# Side-chain changes in a minibinder against a YecA family protein

The target was a YecA family protein from Reinekea, possibly a single domain of it. Its site was mostly helical, with aliphatic side chains and a histidine set among several acidic residues.

Target sequence: MRFTGIPGASDTGDFMSESEQAGIDLQFEDLAELFVKMGSTLSPTYLHGSLTGVLSAGKRMTQEDWVDWALDQMAPTEEIQEAHVTVIQGLYFKTLAELQDEGLSFSLLMPNEDTPMVDRLEALSEWSGSFLGAFGATGVVQETSDMPATLQEILEDLADIAQVDAKSAEDLSSAEDDYIAVAEHVRVSALTVFLEYNEPPANPDDADATVH

Starting 93-residue minibinder: LRRFFRHSDRFRKKLRLFARKGEKRLLKVLAEFAKLIDPDDQDDIIDAIREIDSEEFREELIDLLADAADEEDDDSELSQRLRQIVKTFRRRR

Co-folded model of the target and the binder:
């Protein structure tokens, strides 16, 4: 099958390349600044988690539907400009490409390591919660008991992480190491869910050959 | 955060799933995740790798762990731990 998995991959490849060449980096800090200018209080972490949840469920949205859904979550109070739409579209393509990339490029959209640990822990909880909520809303799994046991455990872990109250963290002496380990667990878990609900290429041997 | 689960248990379960599905794409991610597992749980990692039925799948993970060890400073405790895991499975030759 010559289906590439993404309708816009061949057509929008130049588009995403131009955004990357123009220095539009979809880092948390740049998106957070943009969201504030749009009059949105939504965290970029929340939006990225919800997007990843939908994509990991094997669902795809047209760019029109994605932008509408993203803006609905953001509830911006300022007039929407074409540049805002371009960045939101870029997030979709970047995220999906990273999830499909066998070179391990997928990462959680998180505040940088200079950010206070309380805020990083809160972001981790937000990402986990928005992923879980969006994944569940797709209806890809009607009953959790029908999932493989490992995937059930992943959903339970994400639910536990989503309930962490960063403000009540008492022992911050090991918080950096704990954060790194849990964030990596969340990243691997999201990729595991993506694997379960997104078909590999038609030939697994070809998929292995294309990793490197 | 640490109180929720033991990372070596999560490593084992993901590895078992990937091996059952023949999914090699995420083995590099698991090799990187292995760097974050408590040194006291290293035997659990070795046991998890030993449980893989597919020798080809196991050897690919071991190669990735060796690569991860090479990326670390030779003197680091982490590099030494990863090399010891690799040595456990390469002594058969």
């Amino acid at each position: 099958m010559r289906f590439t998995g993404i309708p816009g991959a061949s057509d929008t490849g130049d588009f995403m390349s131009e955004s990357e060449q123009a220095g539009i980096d979809l880092q948390f800090e740049d998106l957070a600044e943009l969201f504030v200018k749009m009059g949105s209080t939504l965290s970029p972490t929340y939006l990225h988690g919800s997007l990843t949840g939908v994509l990991s469920a094997g669902k795809r949205m047209t760019q029109e539907d994605w932008v509408d859904w993203a803006l609905d979550q953001m509830a911006p109070t300022e007039e929407i400009q074409e540049a805002h739409v371009t960045v939101i579209q870029g997030l979709y393509f970047k995220t999906l490409a990273e999830l499909q990339d066998e070179g391990l490029s997928f990462s959680l959209l998180m505040p940088n390591e200079d950010t206070p640990m309380v805020d990083r822990l809160e972001a981790l909880s937000e990402w986990s919660g928005s992923f879980l909520g969006a994944f569940g809303a797709t209806g890809v799994v009607q009953e959790t008991s029908d999932m493989p046991a490992t995937l059930q455990e992943i959903l339970e872990d994400l639910a536990d992480i989503a309930q962490v109250d960063a403000k009540s963290a008492e022992d911050l002496s090991s918080a950096e190491d704990d954060y790194i380990a849990v964030a990596e667990h969340v990243r691997v878990s999201a990729l595991t869910v993506f694997l379960e609900y997104n078909e590999p290429p038609a030939n697994p041997d070809d998929a292995d050959a294309t990793v490197h | 955060l640490r109180r929720f689960f033991r990372h070596s248990d999560r490593f084992r379960k993901k590895l078992r799933l990937f091996a059952r599905k023949g999914e090699k794409r995420l083995l590099k991610v698991l090799a990187e995740f292995a760097k974050l597992i408590d040194p006291d749980d290293q035997d659990d990692i070795i046991d998890a790798i030993r449980e893989i039925d597919s020798e080809e799948f196991r050897e690919e993970l071991i190669d990735l762990l060796a690569d991860a060890a090479d990326e670390e400073d030779d003197d680091s405790e982490l590099s030494q731990r990863l090399r010891q895991i690799v040595k456990t499975f390469r002594r058969r030759r």

The binder faced this site with its N-terminal loop and first two helices. All structures and binding effects here were computed, and none was checked by experiment. Each variant was made from, and compared with, the best design so far, called the template.

## 1. p.Lys13Leu

With p.Lys13Leu, predicted binding weakened. Lys13, in the binder's first helix, had rested against target Glu153 and formed a salt bridge with it. Leucine cannot pair with a carboxylate, which may explain why the variant had no reliable placement on the target. Lysine stayed.

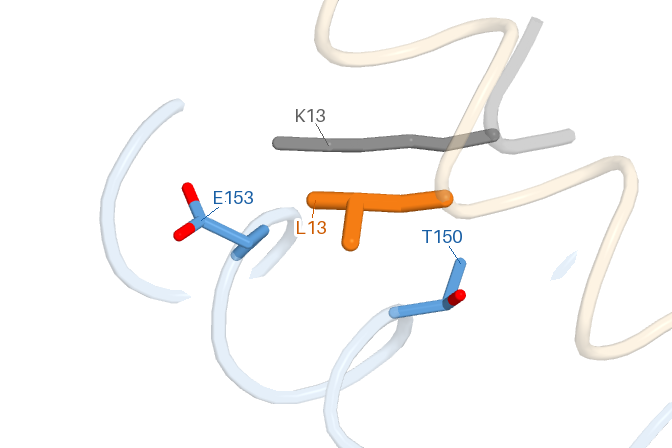
The p.Lys13Leu change, with the old side chain gray, the new one orange, and target Thr150 and Glu153 blue. In every panel, a dashed line is a polar contact in that particular model; only those that persist from model to model count as bonds in the text.

## 2. p.Asp41Glu

In this binder, p.Asp41Glu did not appreciably alter predicted binding. Neither acid made a lasting target contact from this loop position, so the extra methylene had little to act on. The change was not kept.

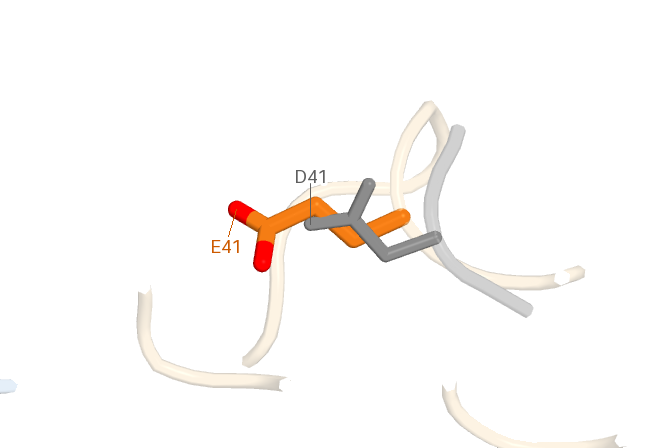
The p.Asp41Glu change, with no target residue near enough to draw.

## 3. p.Lys14Asn

Following p.Lys14Asn, modelled binding was greatly reduced. Lys14, in the binder's first helix, had hydrogen-bonded to target His185 and Ser189 while lying against Val188 and Ser189. Asparagine is polar too, but probably lacked the reach. The variant's pose was uncertain, and it was dropped.

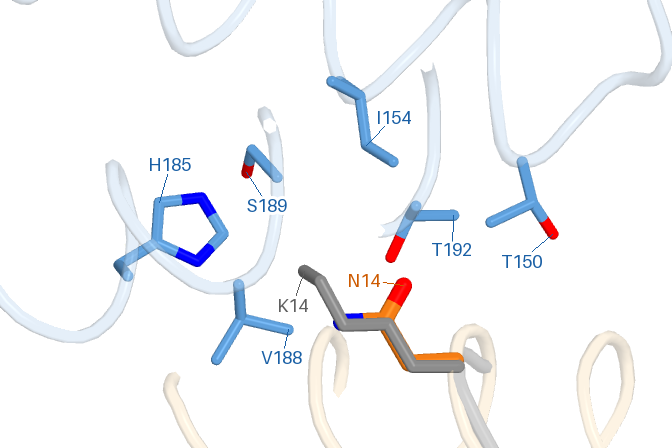
The p.Lys14Asn change beside target His185, Val188 and Ser189.

## 4. p.Phe5Gln

With p.Phe5Gln, predicted binding weakened sharply. Phe5, in the binder's N-terminal loop, had contacted target Asp157, Val182 and His185. The glutamine variant could not be placed with confidence, suggesting that the broad, nonpolar ring helped anchor the loop. Phenylalanine was retained.

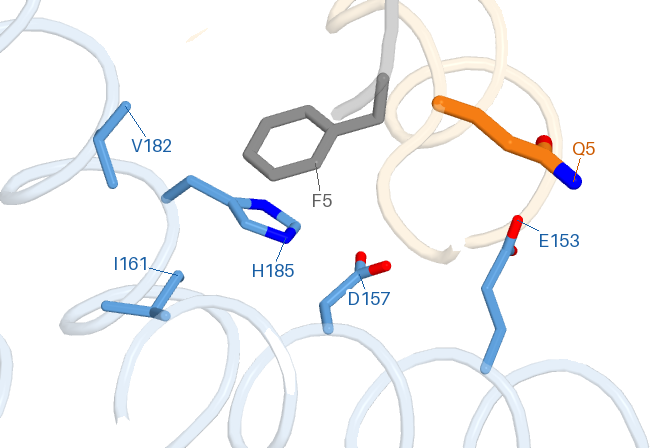
The p.Phe5Gln variant laid onto the earlier pose, near target Asp157, Val182 and His185.

## 5. p.Leu26Gly

In this binder, p.Leu26Gly greatly boosted predicted binding. Leu26, in the binder's second helix, had pressed against target Leu191, whereas glycine only grazed target Leu195, and the pose shifted. Binder Arg3 gained a salt bridge to target Asp178, and binder Lys14 and Leu17 reached target Ile154 and Pro148, respectively. In exchange, binder Arg2 left target Asp178, and binder Phe4 left target Asp160 and Val164.

A side chain can touch the target and still be in the way: removing this one plausibly let the helices settle better. This variant became the template.

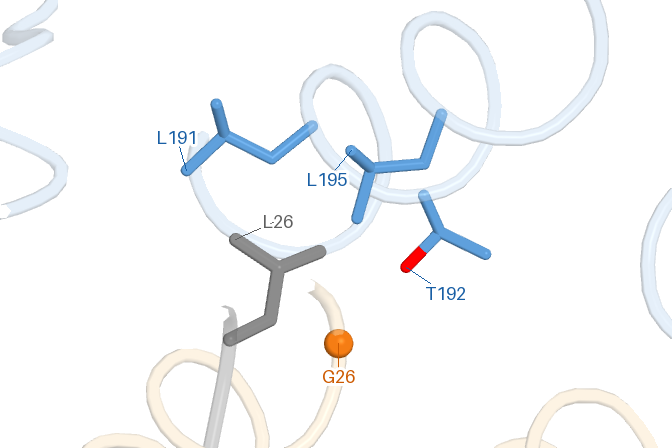
The p.Leu26Gly change facing target Leu191, Thr192 and Leu195.

## 6. p.Lys14Val

Following p.Lys14Val, computed binding was reduced. In the shifted pose, binder Lys14 had lain against target Ile154 and Val188, while valine met Thr192 instead. Binder Arg3 also lost its salt bridge, and binder Leu17 lost target Thr150 and Leu151. A short, branched side chain apparently could not span the same space, and lysine stayed.

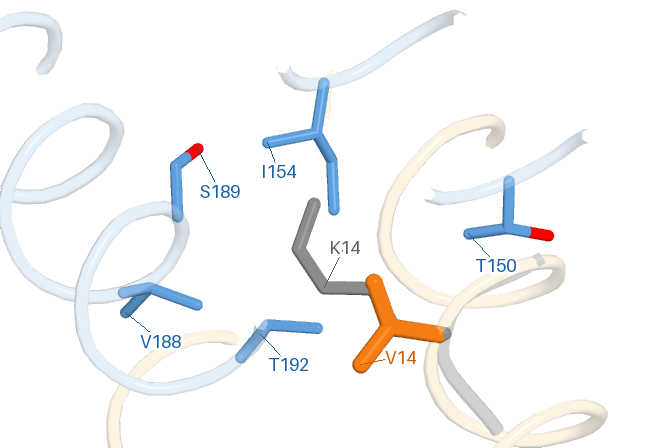
The p.Lys14Val change among target Ile154, Val188 and Thr192.

## 7. p.Gly26Val

With p.Gly26Val, predicted binding fell steeply. Binder Gly26 had just brushed target Leu195, and valine left the complex without a dependable pose. Together with the leucine result, this suggested that the second helix needed a close approach here, with little room for bulk. Glycine was kept.

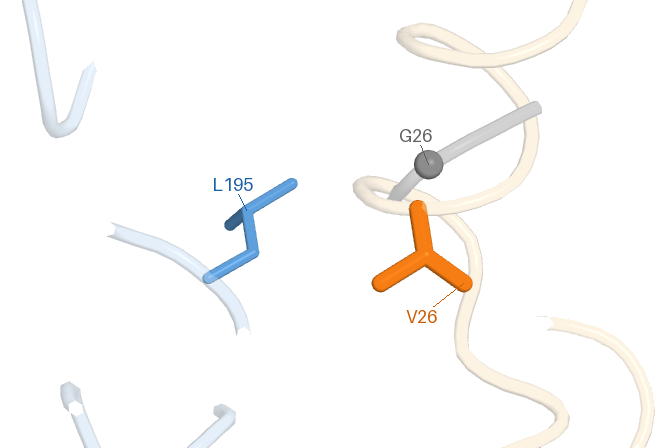
The p.Gly26Val change next to target Leu195.

## 8. p.Phe18Trp

In this binder, p.Phe18Trp strongly reduced modelled binding. Phe18, in the binder's first helix, had sat on target Thr192, and tryptophan touched both Thr192 and Leu195. The contacts did not explain the loss, although the larger indole may have fitted awkwardly. The template was unchanged.

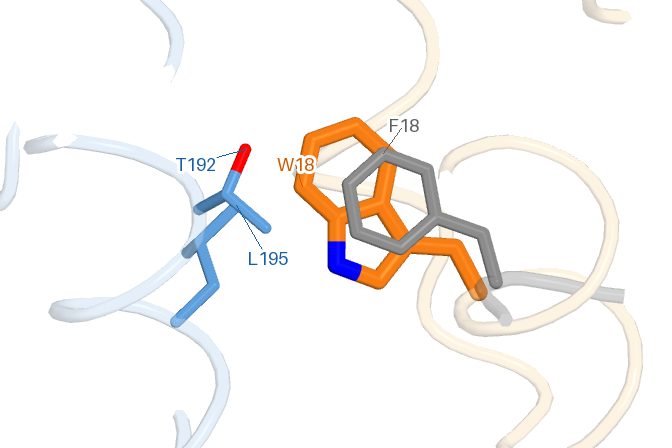
The p.Phe18Trp change against target Thr192 and Leu195.

## 9. p.Lys14Leu

Following p.Lys14Leu, predicted binding was reduced. Leucine met target Thr150 and Thr192 in place of Ile154 and Val188. Binder Arg3 lost its salt bridge, and binder Arg10 and Lys21 lost packing against target Glu153 and Glu196, respectively. As with valine, hydrophobicity seemed no substitute for lysine's long, charged side chain, and the change was dropped.

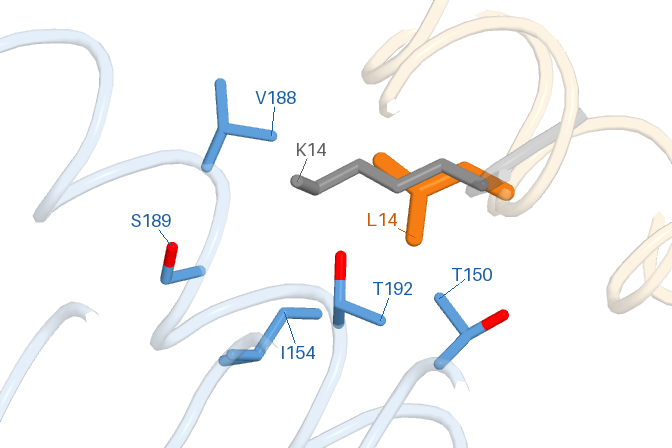
The p.Lys14Leu change among target Thr150, Ile154, Val188 and Thr192.

## 10. p.Leu36Phe

With p.Leu36Phe, predicted binding improved. In the template, Leu36 of the binder's second helix had touched only target Glu184, while phenylalanine covered Ile180 too. Binder His7 gained packing and a hydrogen bond to the backbone at target Ala181, and binder Phe4 reached target Ile161, though binder Arg3 lost its salt bridge. The ring probably covered this stretch of target helix more fully. The change was carried forward.

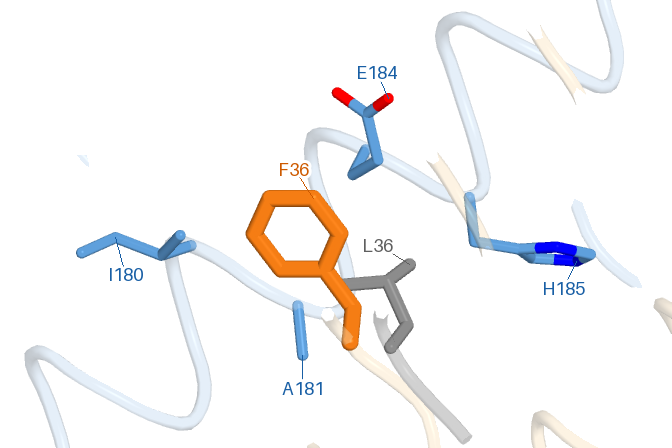
The p.Leu36Phe change beside target Ile180, Ala181 and Glu184.

## 11. p.Phe33Arg

In this binder, p.Phe33Arg greatly reduced computed binding. Phe33, in the binder's second helix, had lain across target Glu184, His185 and Val188. Arginine might in principle have paired with that glutamate, but no convincing pose emerged. The patch appeared to need an aromatic face more than a complementary charge, and the variant was set aside.

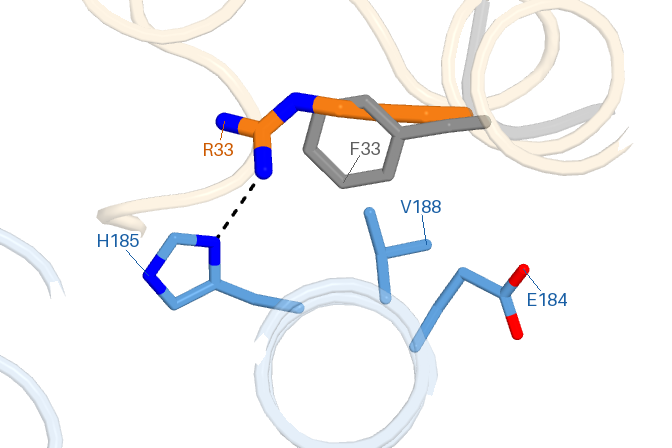
The p.Phe33Arg change facing target Glu184, His185 and Val188.

## 12. p.Leu30Val

Following p.Leu30Val, predicted binding was much reduced. Leu30, in the binder's second helix, had only skimmed target Val188, and valine made no persistent contact.

Along that helix, Arg25 lost a hydrogen bond to the backbone of target Leu195, and binder Val29 and Phe33 lost target Gly103 and Glu184, respectively. Binder Lys28 gained a hydrogen bond to the backbone of target Glu102, but binder Glu32 came near the like-charged target Glu184. Beta-branched valine, a poorer helix former, may have unsettled the helix. Leucine stayed.

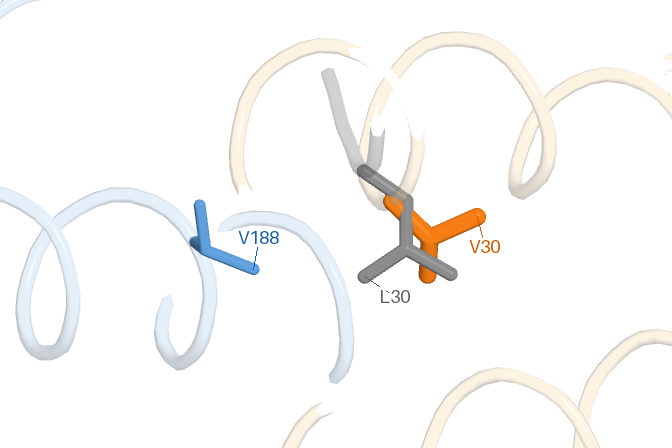
The p.Leu30Val change near target Val188.

## 13. p.Phe5Tyr

With p.Phe5Tyr, modelled binding weakened severely. Binder Phe5 had contacted target Asp157, Ile161 and His185. Tyrosine instead lay against target Asp178 and Ala181, hydrogen-bonding to the aspartate. Binder His7 gained target His185, while binder Arg25 lost its hydrogen bond to the backbone of target Leu195. As with glutamine, added polarity seemed ill suited to the ring's original seat. The change was discarded.

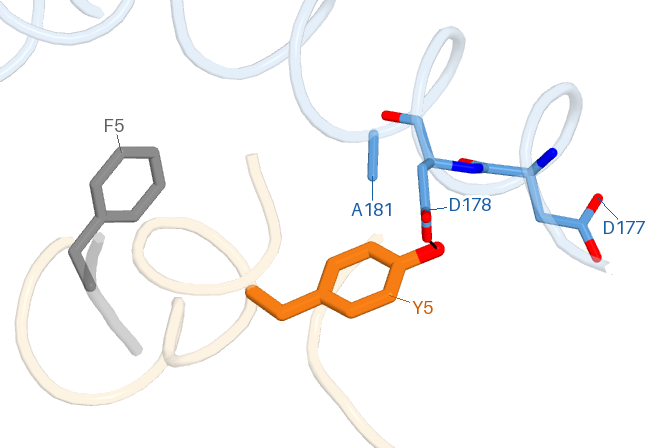
The p.Phe5Tyr change, with the old binder laid onto the new pose, near target Asp177, Asp178 and Ala181.

## 14. p.Phe33Tyr

In this binder, p.Phe33Tyr boosted predicted binding. Tyrosine stayed against target His185 and Val188, gave up contact with Glu184, and added a hydrogen bond to His185. Here the hydroxyl found a partner while the ring kept most of its packing, which likely accounted for the gain. This variant became the template.

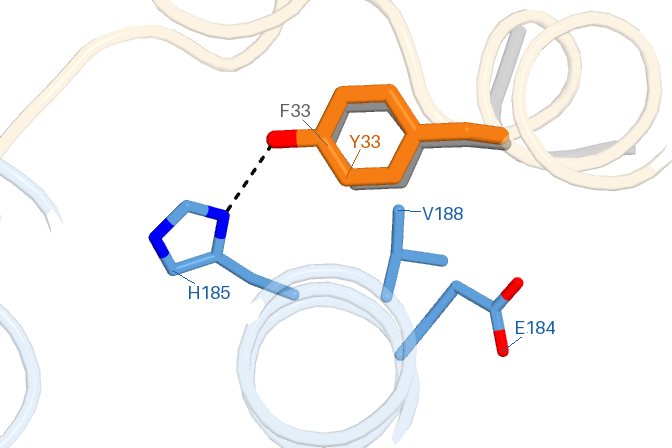
The p.Phe33Tyr change beside target Glu184, His185 and Val188.

## 15. p.Tyr33Asp

Following p.Tyr33Asp, computed binding was greatly reduced. Binder Tyr33 had covered target His185 and Val188 and hydrogen-bonded to the histidine, whereas aspartate gave no trustworthy pose. Losing the ring and placing an acid near target Glu184 probably both hurt. Tyrosine was kept.

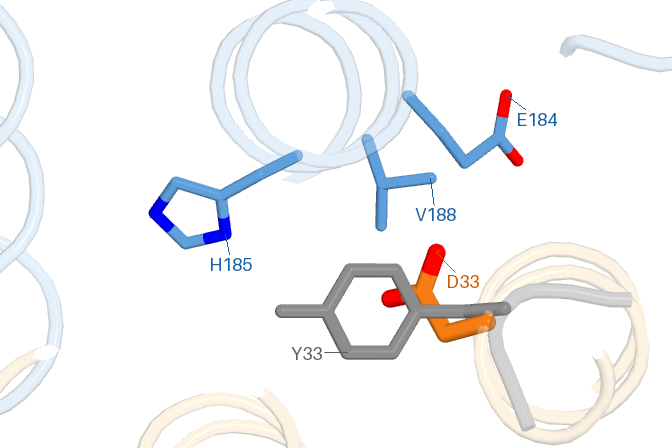
The p.Tyr33Asp variant laid onto the earlier pose, near target Glu184, His185 and Val188.

## 16. p.Lys21Glu

With p.Lys21Glu, predicted binding held roughly steady. Lys21, in the binder's first helix, had formed a salt bridge with target Glu196, and glutamate put two negative charges close together instead. The pair evidently mattered little, perhaps because water screened it. The template kept lysine.

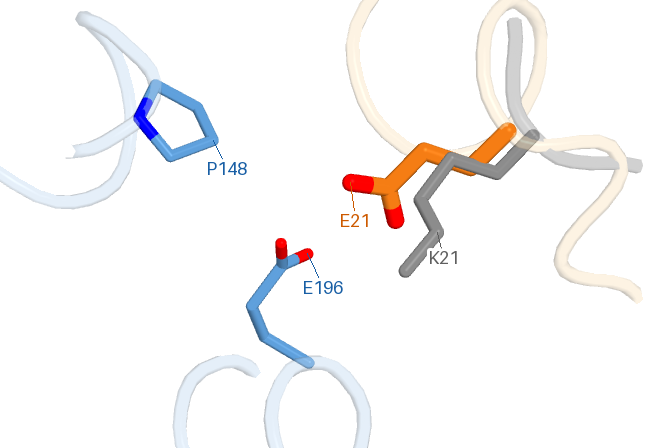
The p.Lys21Glu change near target Pro148 and Glu196.

## 17. p.Arg25Leu

In this binder, p.Arg25Leu sharply reduced predicted binding. Arg25, in the binder's second helix, had touched target Glu102, Leu195 and Pro200 and hydrogen-bonded to the backbone of Leu195 and Asn198. Leucine still met target Glu102 and Leu195, but its side chain cannot donate hydrogen bonds, a likely cause of the drop. Binder Lys14 and Val29 also lost target Ser189 and Gly103, respectively. Arginine stayed.

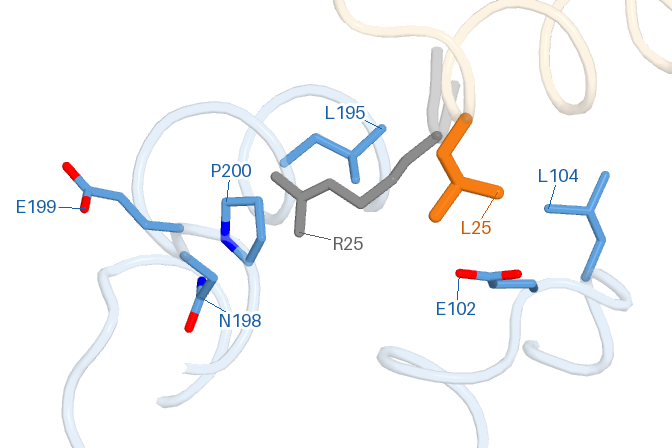
The p.Arg25Leu change among target Glu102, Leu195, Asn198 and Pro200.

## 18. p.Lys14Tyr

Following p.Lys14Tyr, modelled binding was reduced. Binder Lys14 had contacted target Ile154, Val188 and Ser189, hydrogen-bonding to the serine. Tyrosine touched target Ile154, His185, Val188 and Thr192 and hydrogen-bonded to His185 and Ser189, so the contacts alone did not explain the decline. Lysine's charge or flexibility may have mattered, and it was retained.

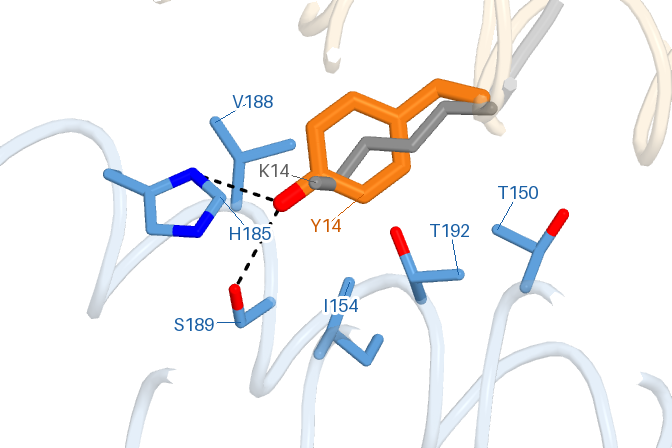
The p.Lys14Tyr change among target Ile154, His185, Val188, Ser189 and Thr192.

## The best design and what the predictions favored

The best design was p.Leu26Gly + p.Phe33Tyr + p.Leu36Phe. It had a confidently modelled interface and was predicted to bind far better than the start.

Final sequence: LRRFFRHSDRFRKKLRLFARKGEKRGLKVLAEYAKFIDPDDQDDIIDAIREIDSEEFREELIDLLADAADEEDDDSELSQRLRQIVKTFRRRR

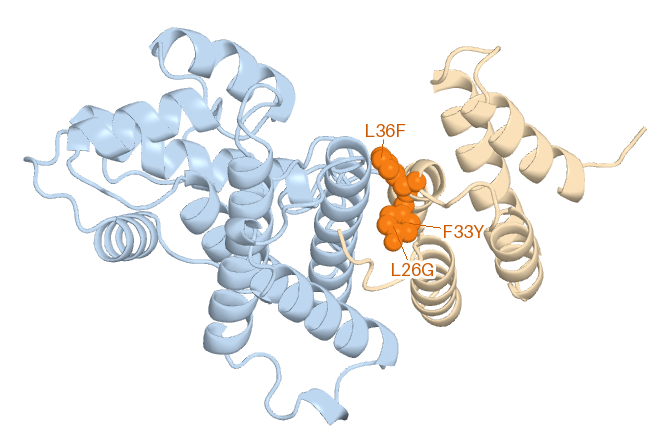
The whole final complex, with the target pale blue, the binder pale orange, and side chains that differ from the start as orange spheres.

The predictions favored aromatic binder residues along the target helix running from Ile180 to Leu195: phenylalanine at binder positions 5, 18 and 36, and tyrosine at 33, hydrogen-bonded to target His185. They also favored long, basic side chains, with binder Lys13 paired to target Glu153, binder Lys14 reaching target Ile154, Val188 and Ser189, and binder Arg25 holding the target backbone. In the binder's second helix, glycine at 26 and leucine at 30 were strongly preferred despite making little direct contact. Binder positions 21 and 41 tolerated the changes tried.

On the same predictions, the things to avoid in the binder were bulk at 26, valine at 30, polar replacements at 5, tryptophan at 18, charge at 33, and neutral substitutes at 13, 14 or 25. Added contacts alone were a poor guide, since several variants gained them and were still expected to bind less well.